Interface edits in a nanobody against a PTS sugar transporter subunit IIB

The starting design is a 126-residue nanobody set against a loop, a strand and a helix of PTS sugar transporter subunit IIB from Mediterraneibacter. All structures and binding outcomes here are computed, and none is measured.

Target: MQGRPVKILIACGSGIATSTLAAQGVREICEERGIEAVIQKSNMSEVMSKASQVDIVFTTNMYREELPVPLMSVTALITGIGEEAVKKKCGDLLEEVASKI

Starting design: EVQLQASGGGLVQAGGSLRLSCAASGRNFVAVITAWFRQAPGKEREFVTAINGIDGRTSYTDSVKGRFTISRDNAKNTVYLEMNSLKPEDTAVYYCATTQIYDVPDVSLESEFAYWGQGTQVTVSS

Predicted complex (target, then binder):
């Protein structure tokens, strides 16, 4: 059982609309899975410095630096291409993260 | 802080079997993708197999397909390598490596993995 909300960082390269849409998609996934979460947004330049303050990072851009927490692209939530597969993968990763905190 | 412990190596006759373990420790650490690499004496380290611990996808180098099976136990944060029908050519130090990045385009590349265990020696005698 999850002891506290999962802290999620959503990082986007540009565009307020992109980050809002990604956050909405991730929030829906958390709701569907029964995962309590707190979501914060950032730009890509802040990812490294903020990653240590969260449990998981989602990005809408290509980002491949190793972080102290899991990292996954959710670009498909924005484009709609492969959205069902990304929702499953994102939810599965969130469940694993929630089980570790 | 994050430690990978590779174990289970040893000496075995050709045709025998071994089970390697790679246990990850660390507060809240999630080993998203774990791979095994091996290095035979005088050779460069080479990719053996990998598993995505979240979705269960696996890949194997051709020379071990059908003989080796990689699996995971997420509750123990441990990945296993079952090695069957062992050949002298499988003799090597086996290293496990992991990353917390989900989207890895080529799991066979050492550069994709930030965390490495010490090796465990596997020796297959004929």
């Amino acid at each position: 059982m999850q002891g506290r909300p999962v802290k999620i960082l959503i990082a986007c390269g540009s565009g307020i609309a992109t980050s809002t849409l990604a956050a909405q998609g991730v929030r829906e996934i958390c709701e569907e899975r029964g995962i309590e979460a707190v979501i914060q947004k950032s730009n890509m330049s802040e990812v490294m410095s903020k990653a240590s303050q969260v449990d998981i990072v989602f990005t809408t851009n290509m980002y491949r630096e190793e972080l102290p927490v899991p990292l996954m692209s959710v670009t498909a939530l924005i484009t709609g291409i492969g959205e069902e597969a990304v929702k499953k993968k994102c939810g599965d990763l969130l469940e694993e993260v929630a089980s570790k905190i | 802080e994050v430690q990978l412990q590779a174990s289970g190596g040893g000496l075995v006759q050709a045709g025998g079997s071994l089970r390697l373990s790679c246990a990850a420790s660390g507060r809240n650490f999630v080993a998203v993708i774990t791979a095994w690499f091996r290095q035979a004496p005088g050779k460069e380290r080479e990719f053996v197999t990998a598993i995505n611990g979240i979705d269960g996808r696996t890949s194997y180098t051709d020379s071990v397909k059908g003989r080796f099976t990689i699996s995971r136990d997420n509750a123990k944060n441990t990945v296993y390598l079952e090695m069957n029908s062992l050949k002298p050519e499988d003799t090597a130090v086996y290293y496990c490596a992991t990353t917390q990045i989900y989207d890895v385009p080529d799991v066979s590349l050492e550069s994709e993995f930030a965390y490495w265990g010490q090796g465990t020696q596997v020796t297959v005698s004929s």

Numbering is sequential along each chain, not an antibody scheme. The binder's CDR3 follows the target's loop and strand from Arg64 to Ser73, surrounding Glu66 and pairing backbones with Leu71. CDR1 and CDR2 lean on the target helix that carries Lys89, Leu93 and Lys100. This design is the first running best.

Predicted affinity following Val32→Ile, Gln100→Pro and Ala114→Pro turns out far lower, and the variant cannot be placed reliably. Binder Gln100 ordinarily hydrogen-bonds with target Glu66, Pro68 and Leu71. Proline lacks a backbone NH and restricts the chain, so it may disrupt this pairing, although the other edits could contribute.

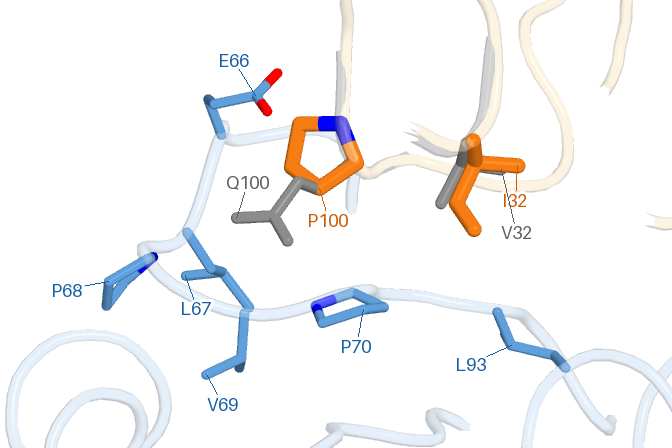
Gln100→Pro and Val32→Ile overlaid on the earlier pose near target Glu66, Pro70 and Leu93, with old side chains gray, new ones orange and target residues blue. In every panel, a dashed line is a polar contact in that particular model; the text follows the consensus of the predictions, so the two can differ.

Under Glu112→Val and Tyr115→Phe, the interface is expected to become much weaker, with no dependable pose. Valine cannot keep the salt bridge from binder Glu112 to target Arg64, and phenylalanine removes the hydroxyl from a ring resting on target Glu66. Lost polarity beside this charged loop is a possible cause.

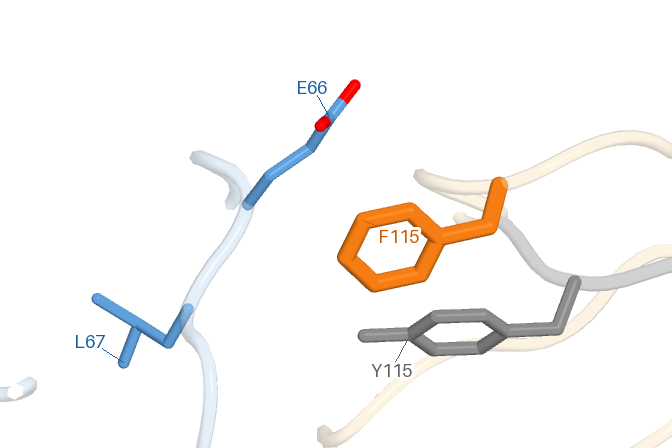
Tyr115→Phe beside target Glu66 and Leu67.

With Val30→Ser, Asp103→Glu and Tyr115→Arg, predicted affinity falls sharply and the binder's placement becomes uncertain. Val30 in CDR1 sits against target Pro70, Val97 and Lys100. A small polar serine probably covers that largely nonpolar patch poorly, but its effect is not isolated.

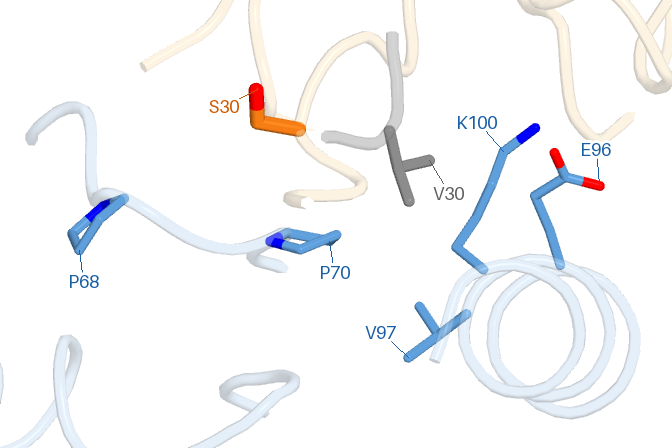
Val30→Ser overlaid on the earlier pose near target Pro70, Val97 and Lys100.

Assuming the binder acquires Phe29→Val, Ile101→Leu and Tyr102→Ile, the modelled complex is far less stable and has no clear geometry. Binder Phe29 only grazes target Lys100, whereas binder Ile101 rests on target Glu66 and Tyr102 on target Met72 and Lys89. Isoleucine may not cover the surface that the tyrosine ring spans, though any of the edits could be responsible.

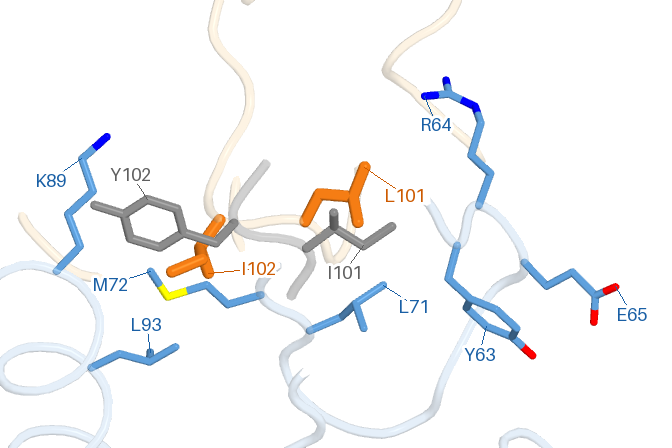
Tyr102→Ile and Ile101→Leu near target Arg64, Leu71, Met72 and Lys89.

Due to Val30→Asn, Tyr102→Pro and Tyr115→Gly, the predicted interaction is severely undermined, and no reliable pose emerges. Proline removes the ring at binder position 102 and could break its backbone bond to target Leu71. The other edits put a polar group against target Pro70 and Val97 and strip a side chain from beside Glu66.

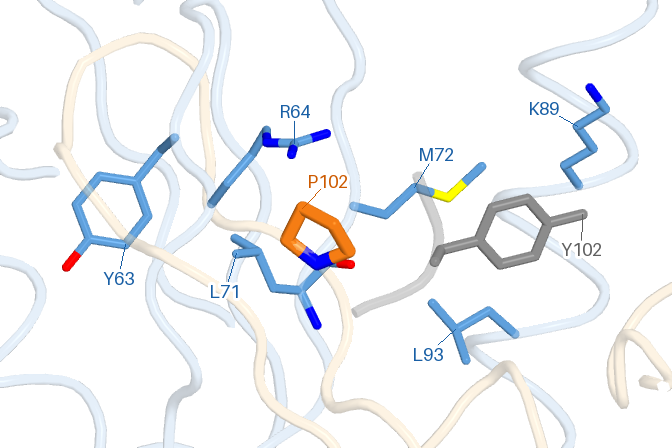
Tyr102→Pro overlaid on the earlier pose near target Leu71, Met72 and Lys89.

The modelled complex suggests that Asp103→Ser, versus the running best, greatly loosens binding. Binder Asp103 hydrogen-bonds to the backbone of target Ser73, while serine holds no lasting contact. Framework Asn74 also comes away from target Glu96. The missing bond may matter, as may the loss of negative charge.

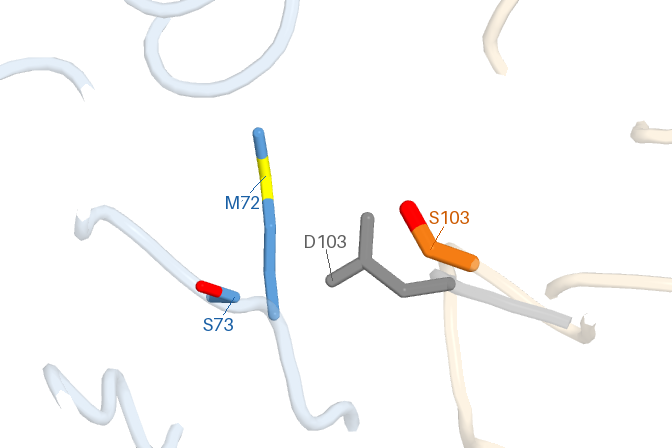
Asp103→Ser beside target Met72 and Ser73.

Computed affinity following Ile101→Leu and Asp103→Gly turns out far lower, with the pose unresolved. Leucine changes the shape presented to target Glu66, and glycine deletes the carboxylate near target Ser73. Glycine may also make CDR3 too flexible, but the effects cannot be separated.

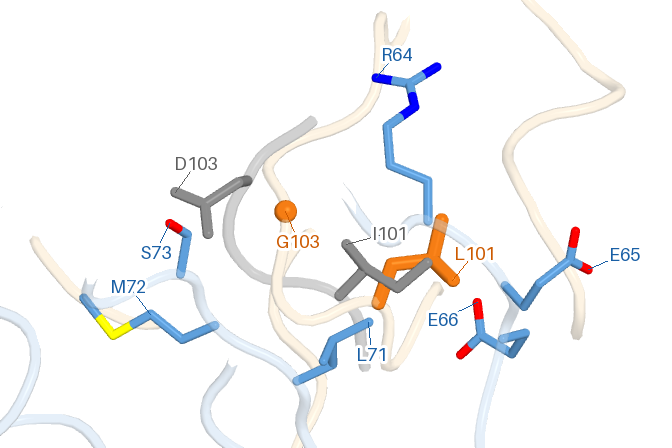
Ile101→Leu and Asp103→Gly overlaid on the earlier pose near target Arg64, Glu66 and Ser73.

Under Thr99→Asn, the interface is predicted to become much weaker, and the binder finds no settled position. Binder Thr99 hydrogen-bonds to target Glu66. Asparagine can also donate hydrogen bonds, so this single edit suggests that the donor's reach and orientation matter as well as its polarity.

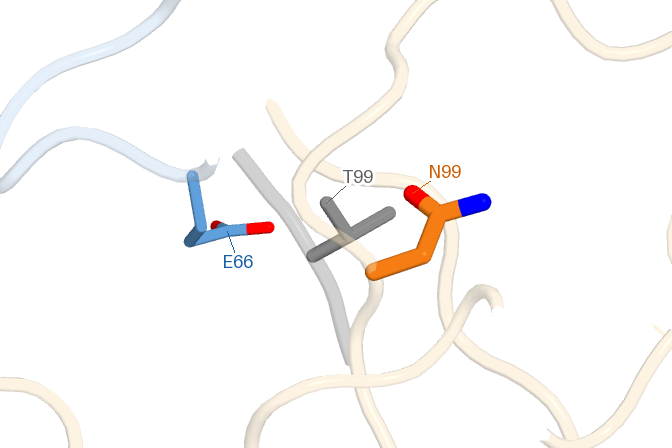
Thr99→Asn overlaid on the earlier pose beside target Glu66.

With Tyr102→Leu, Asp103→Gly and Tyr115→His, expected affinity falls steeply and no trustworthy pose remains. The original side chains touch target Met72 and Lys89, Ser73, and Glu66, respectively. Losing the ring at binder position 102 and the acid at 103 is a plausible cause, though neither is isolated here.

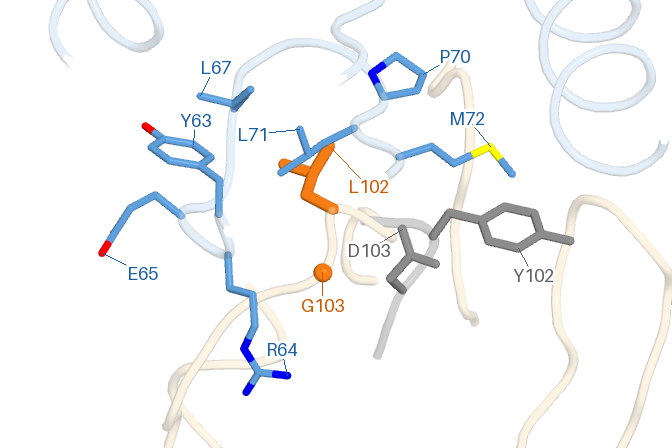
Tyr102→Leu and Asp103→Gly overlaid on the earlier pose near target Arg64, Leu71 and Met72.

Assuming the binder acquires Asp103→Glu and Phe113→Tyr, the complex is predicted to be more stable, and both edits pass into the running best. The contacts do not explain the gain. Neither new residue touches the target consistently, and both the bond to target Ser73 and the bridge from binder Glu112 to target Arg64 disappear. Glutamate does keep the charge that serine and glycine remove, which hints that an acid at 103 matters more than that bond.

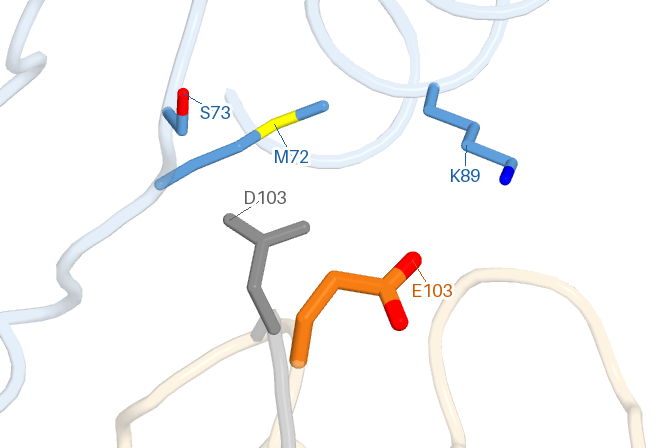
Asp103→Glu near target Met72, Ser73 and Lys89.

Due to Asn28→Gly, Asn52→His and Asp55→Glu, the modelled interaction is reinforced, and the variant becomes the running best. Binder Asp55 only brushes target Lys89, but the longer glutamate forms a salt bridge with it, a plausible though unisolated source of the gain. Binder Gly28 gives up contact with the target's Ile101, and position 52 has no stable contact before or after. Elsewhere, binder Tyr102 reaches target Leu93, while the binder's own Ile101 leaves target Leu71.

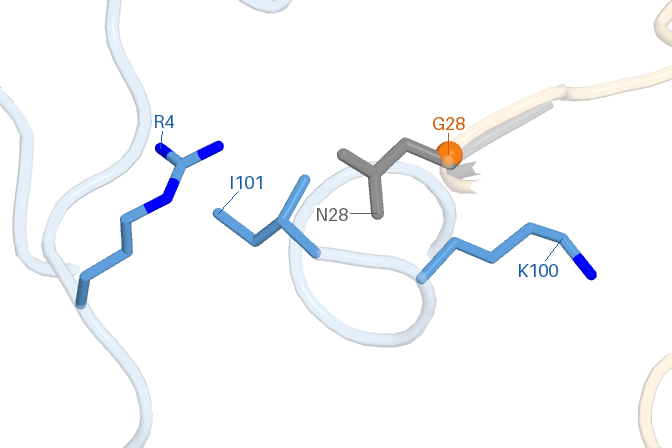
Asn28→Gly near target Arg4, Lys100 and Ile101.

The modelled complex suggests that Ile54→Val, Tyr102→Phe and Ala114→Pro loosen binding greatly against this running best. Binder Val54 still touches target Asp92 and Leu93 but no longer reaches Glu96. Binder Phe102 and Pro114 keep their predecessors' contacts, yet target Glu66 loses its hydrogen bond with binder Gln100 and its packing with Tyr115. Thinner coverage of the helix and a shifted CDR3 may both contribute.

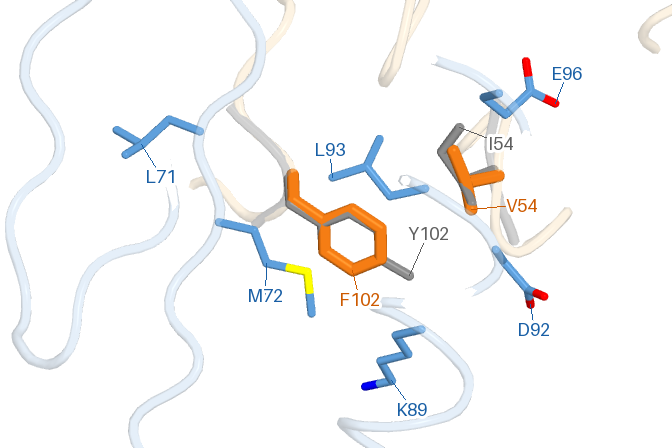
Tyr102→Phe and Ile54→Val near target Met72, Lys89, Leu93 and Glu96.

Predicted affinity following Tyr102→Trp turns out about unchanged, and the edit is not kept. Tryptophan preserves the backbone bond to target Leu71 and the packing against Met72, Lys89 and Leu93, while binder Ile101 regains target Leu71. The site appears to accept a larger aromatic ring without rewarding it.

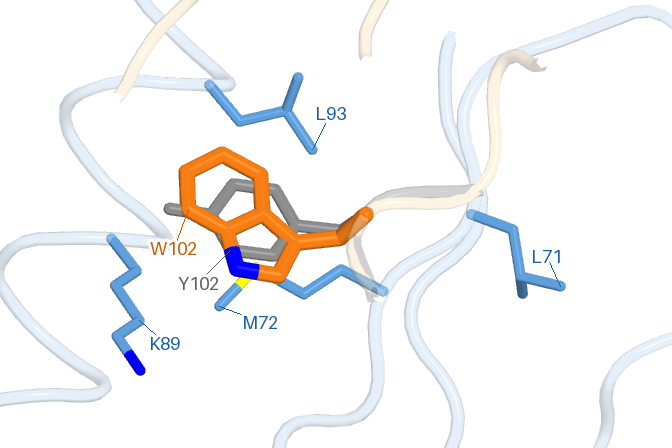
Tyr102→Trp among target Leu71, Met72, Lys89 and Leu93.

Under Gly53→Asn, the interface is expected to become stronger, and the edit joins the running best. Neither residue makes a persistent target contact, so the contacts offer no explanation. Replacing a flexible glycine might steady CDR2 next to binder Ile54 and Glu55.

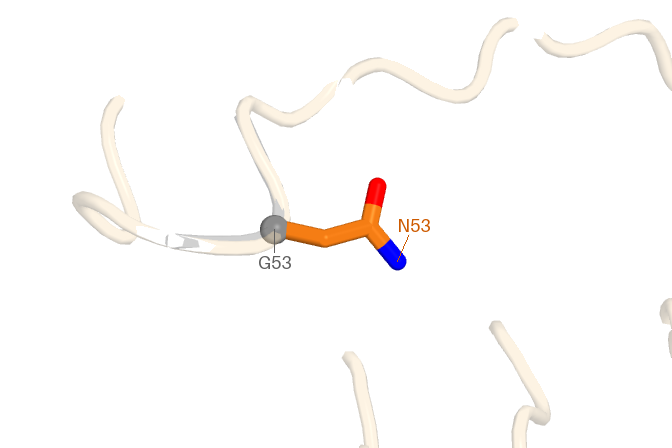
Gly53→Asn, with no target residue near enough to be drawn.

With Val32→Ile, Ile54→Phe and Glu55→Arg, computed affinity falls far below that of the running best. Arginine replaces the salt bridge to target Lys89 with a nearby positive charge, which probably repels it. Binder Ile32 gains target Leu93 and Phe54 keeps its helix contacts, but their bulk may displace neighbors. Binder Val30 trades target Val97 and Lys100 for Glu96, which binder Asn74 no longer packs against.

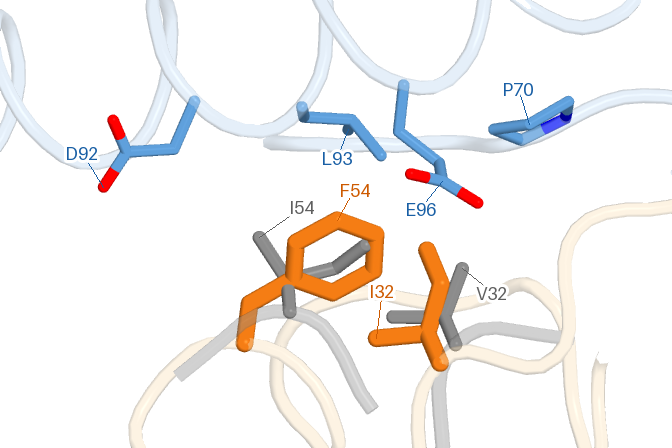
Ile54→Phe and Val32→Ile near target Pro70, Asp92, Leu93 and Glu96.

Assuming the binder acquires Thr99→His, Ile101→His and Ala114→Arg, the modelled complex is about as stable as before, and the running best stands. Binder His99 keeps the hydrogen bond to target Glu66, against which binder Arg114 also rests. Binder His101 stays on target Arg64, exchanges Glu66 for Leu71 and bonds to the backbone of Glu65. Gains may be offset by losses, as binder Gln100 releases target Pro68 and Pro70 and binder Tyr115 leaves target Glu66.

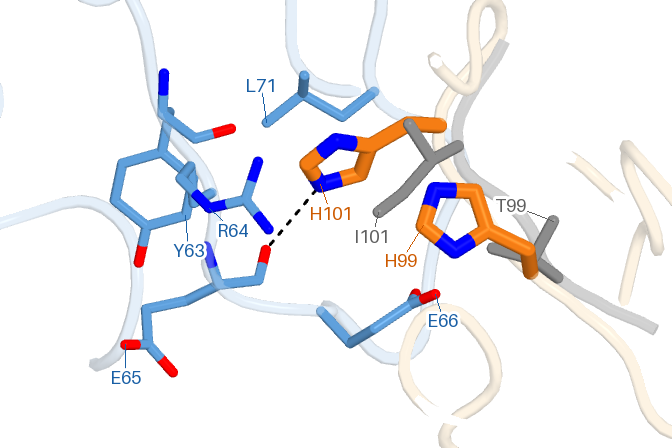
Ile101→His and Thr99→His near target Arg64, Glu65, Glu66 and Leu71.

Due to Ile54→Leu and Tyr115→Phe, the predicted interaction is heavily undermined. Binder Leu54 holds target Leu93 and Glu96 but loses Asp92, and binder Val30 shifts from target Lys100 to Glu96. Binder Phe115 still lies on target Glu66. Either the altered branching at 54 or the missing hydroxyl at 115 could account for the drop.

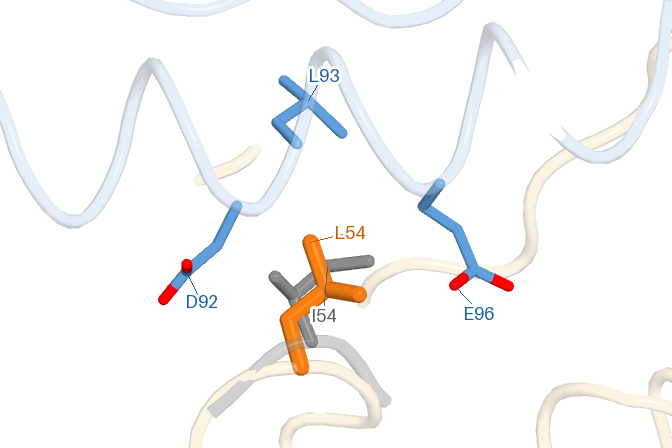
Ile54→Leu beside target Asp92, Leu93 and Glu96.

The modelled complex suggests that Val32→Tyr, versus the running best, loosens binding drastically and leaves the pose in doubt. Binder Val32 makes only light contact with target Pro70 and Leu93. The space between them is probably too small for a tyrosine ring.

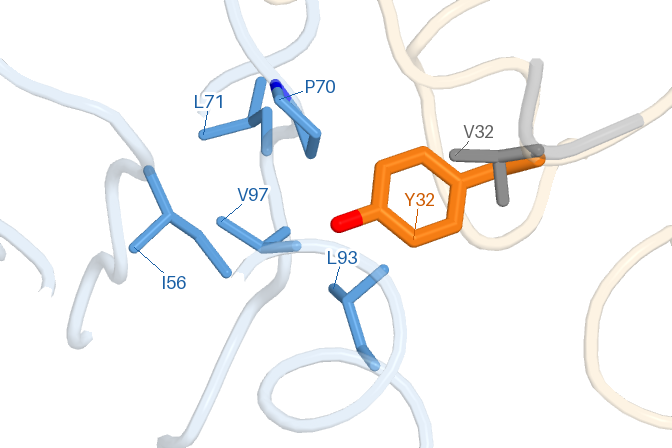
Val32→Tyr overlaid on the earlier pose near target Pro70, Leu71, Leu93 and Val97.

The overall best design carries Asn28→Gly, Asn52→His, Gly53→Asn, Asp55→Glu, Asp103→Glu and Phe113→Tyr, and is predicted to bind far better than the start. Its interface is modelled with confidence, and binder Glu55 and Glu103 both form salt bridges with target Lys89.

Final design: EVQLQASGGGLVQAGGSLRLSCAASGRGFVAVITAWFRQAPGKEREFVTAIHNIEGRTSYTDSVKGRFTISRDNAKNTVYLEMNSLKPEDTAVYYCATTQIYEVPDVSLESEYAYWGQGTQVTVSS

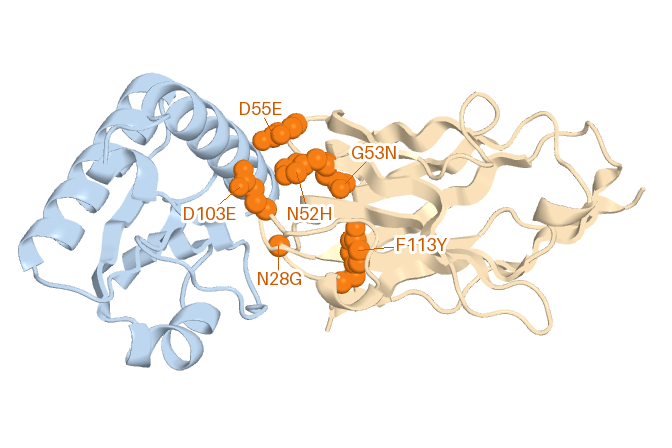
The final complex, with the target pale blue, the binder pale orange and side chains that differ from the start as orange spheres.

The predictions favor a binder whose CDR3 pairs backbones with target Leu71 through Gln100 and an aromatic residue at 102, where tyrosine and tryptophan fare alike. Around target Glu66, they favor a suitably placed hydrogen-bond donor at binder position 99, such as threonine, with Ile101, Ala114 and Tyr115 packed alongside. On the target helix, they favor the compact nonpolar binder residues Val30 and Ile54, with glutamates at 55 and 103 to meet target Lys89.

The single edits to avoid in the binder are tyrosine at 32, asparagine at 99 and serine at 103. Prolines in CDR3, polar residues at 30, a positive charge at 55 and replacements of Ile54 or Tyr115 also accompany much weaker predicted binding, although that evidence comes only from combined edits.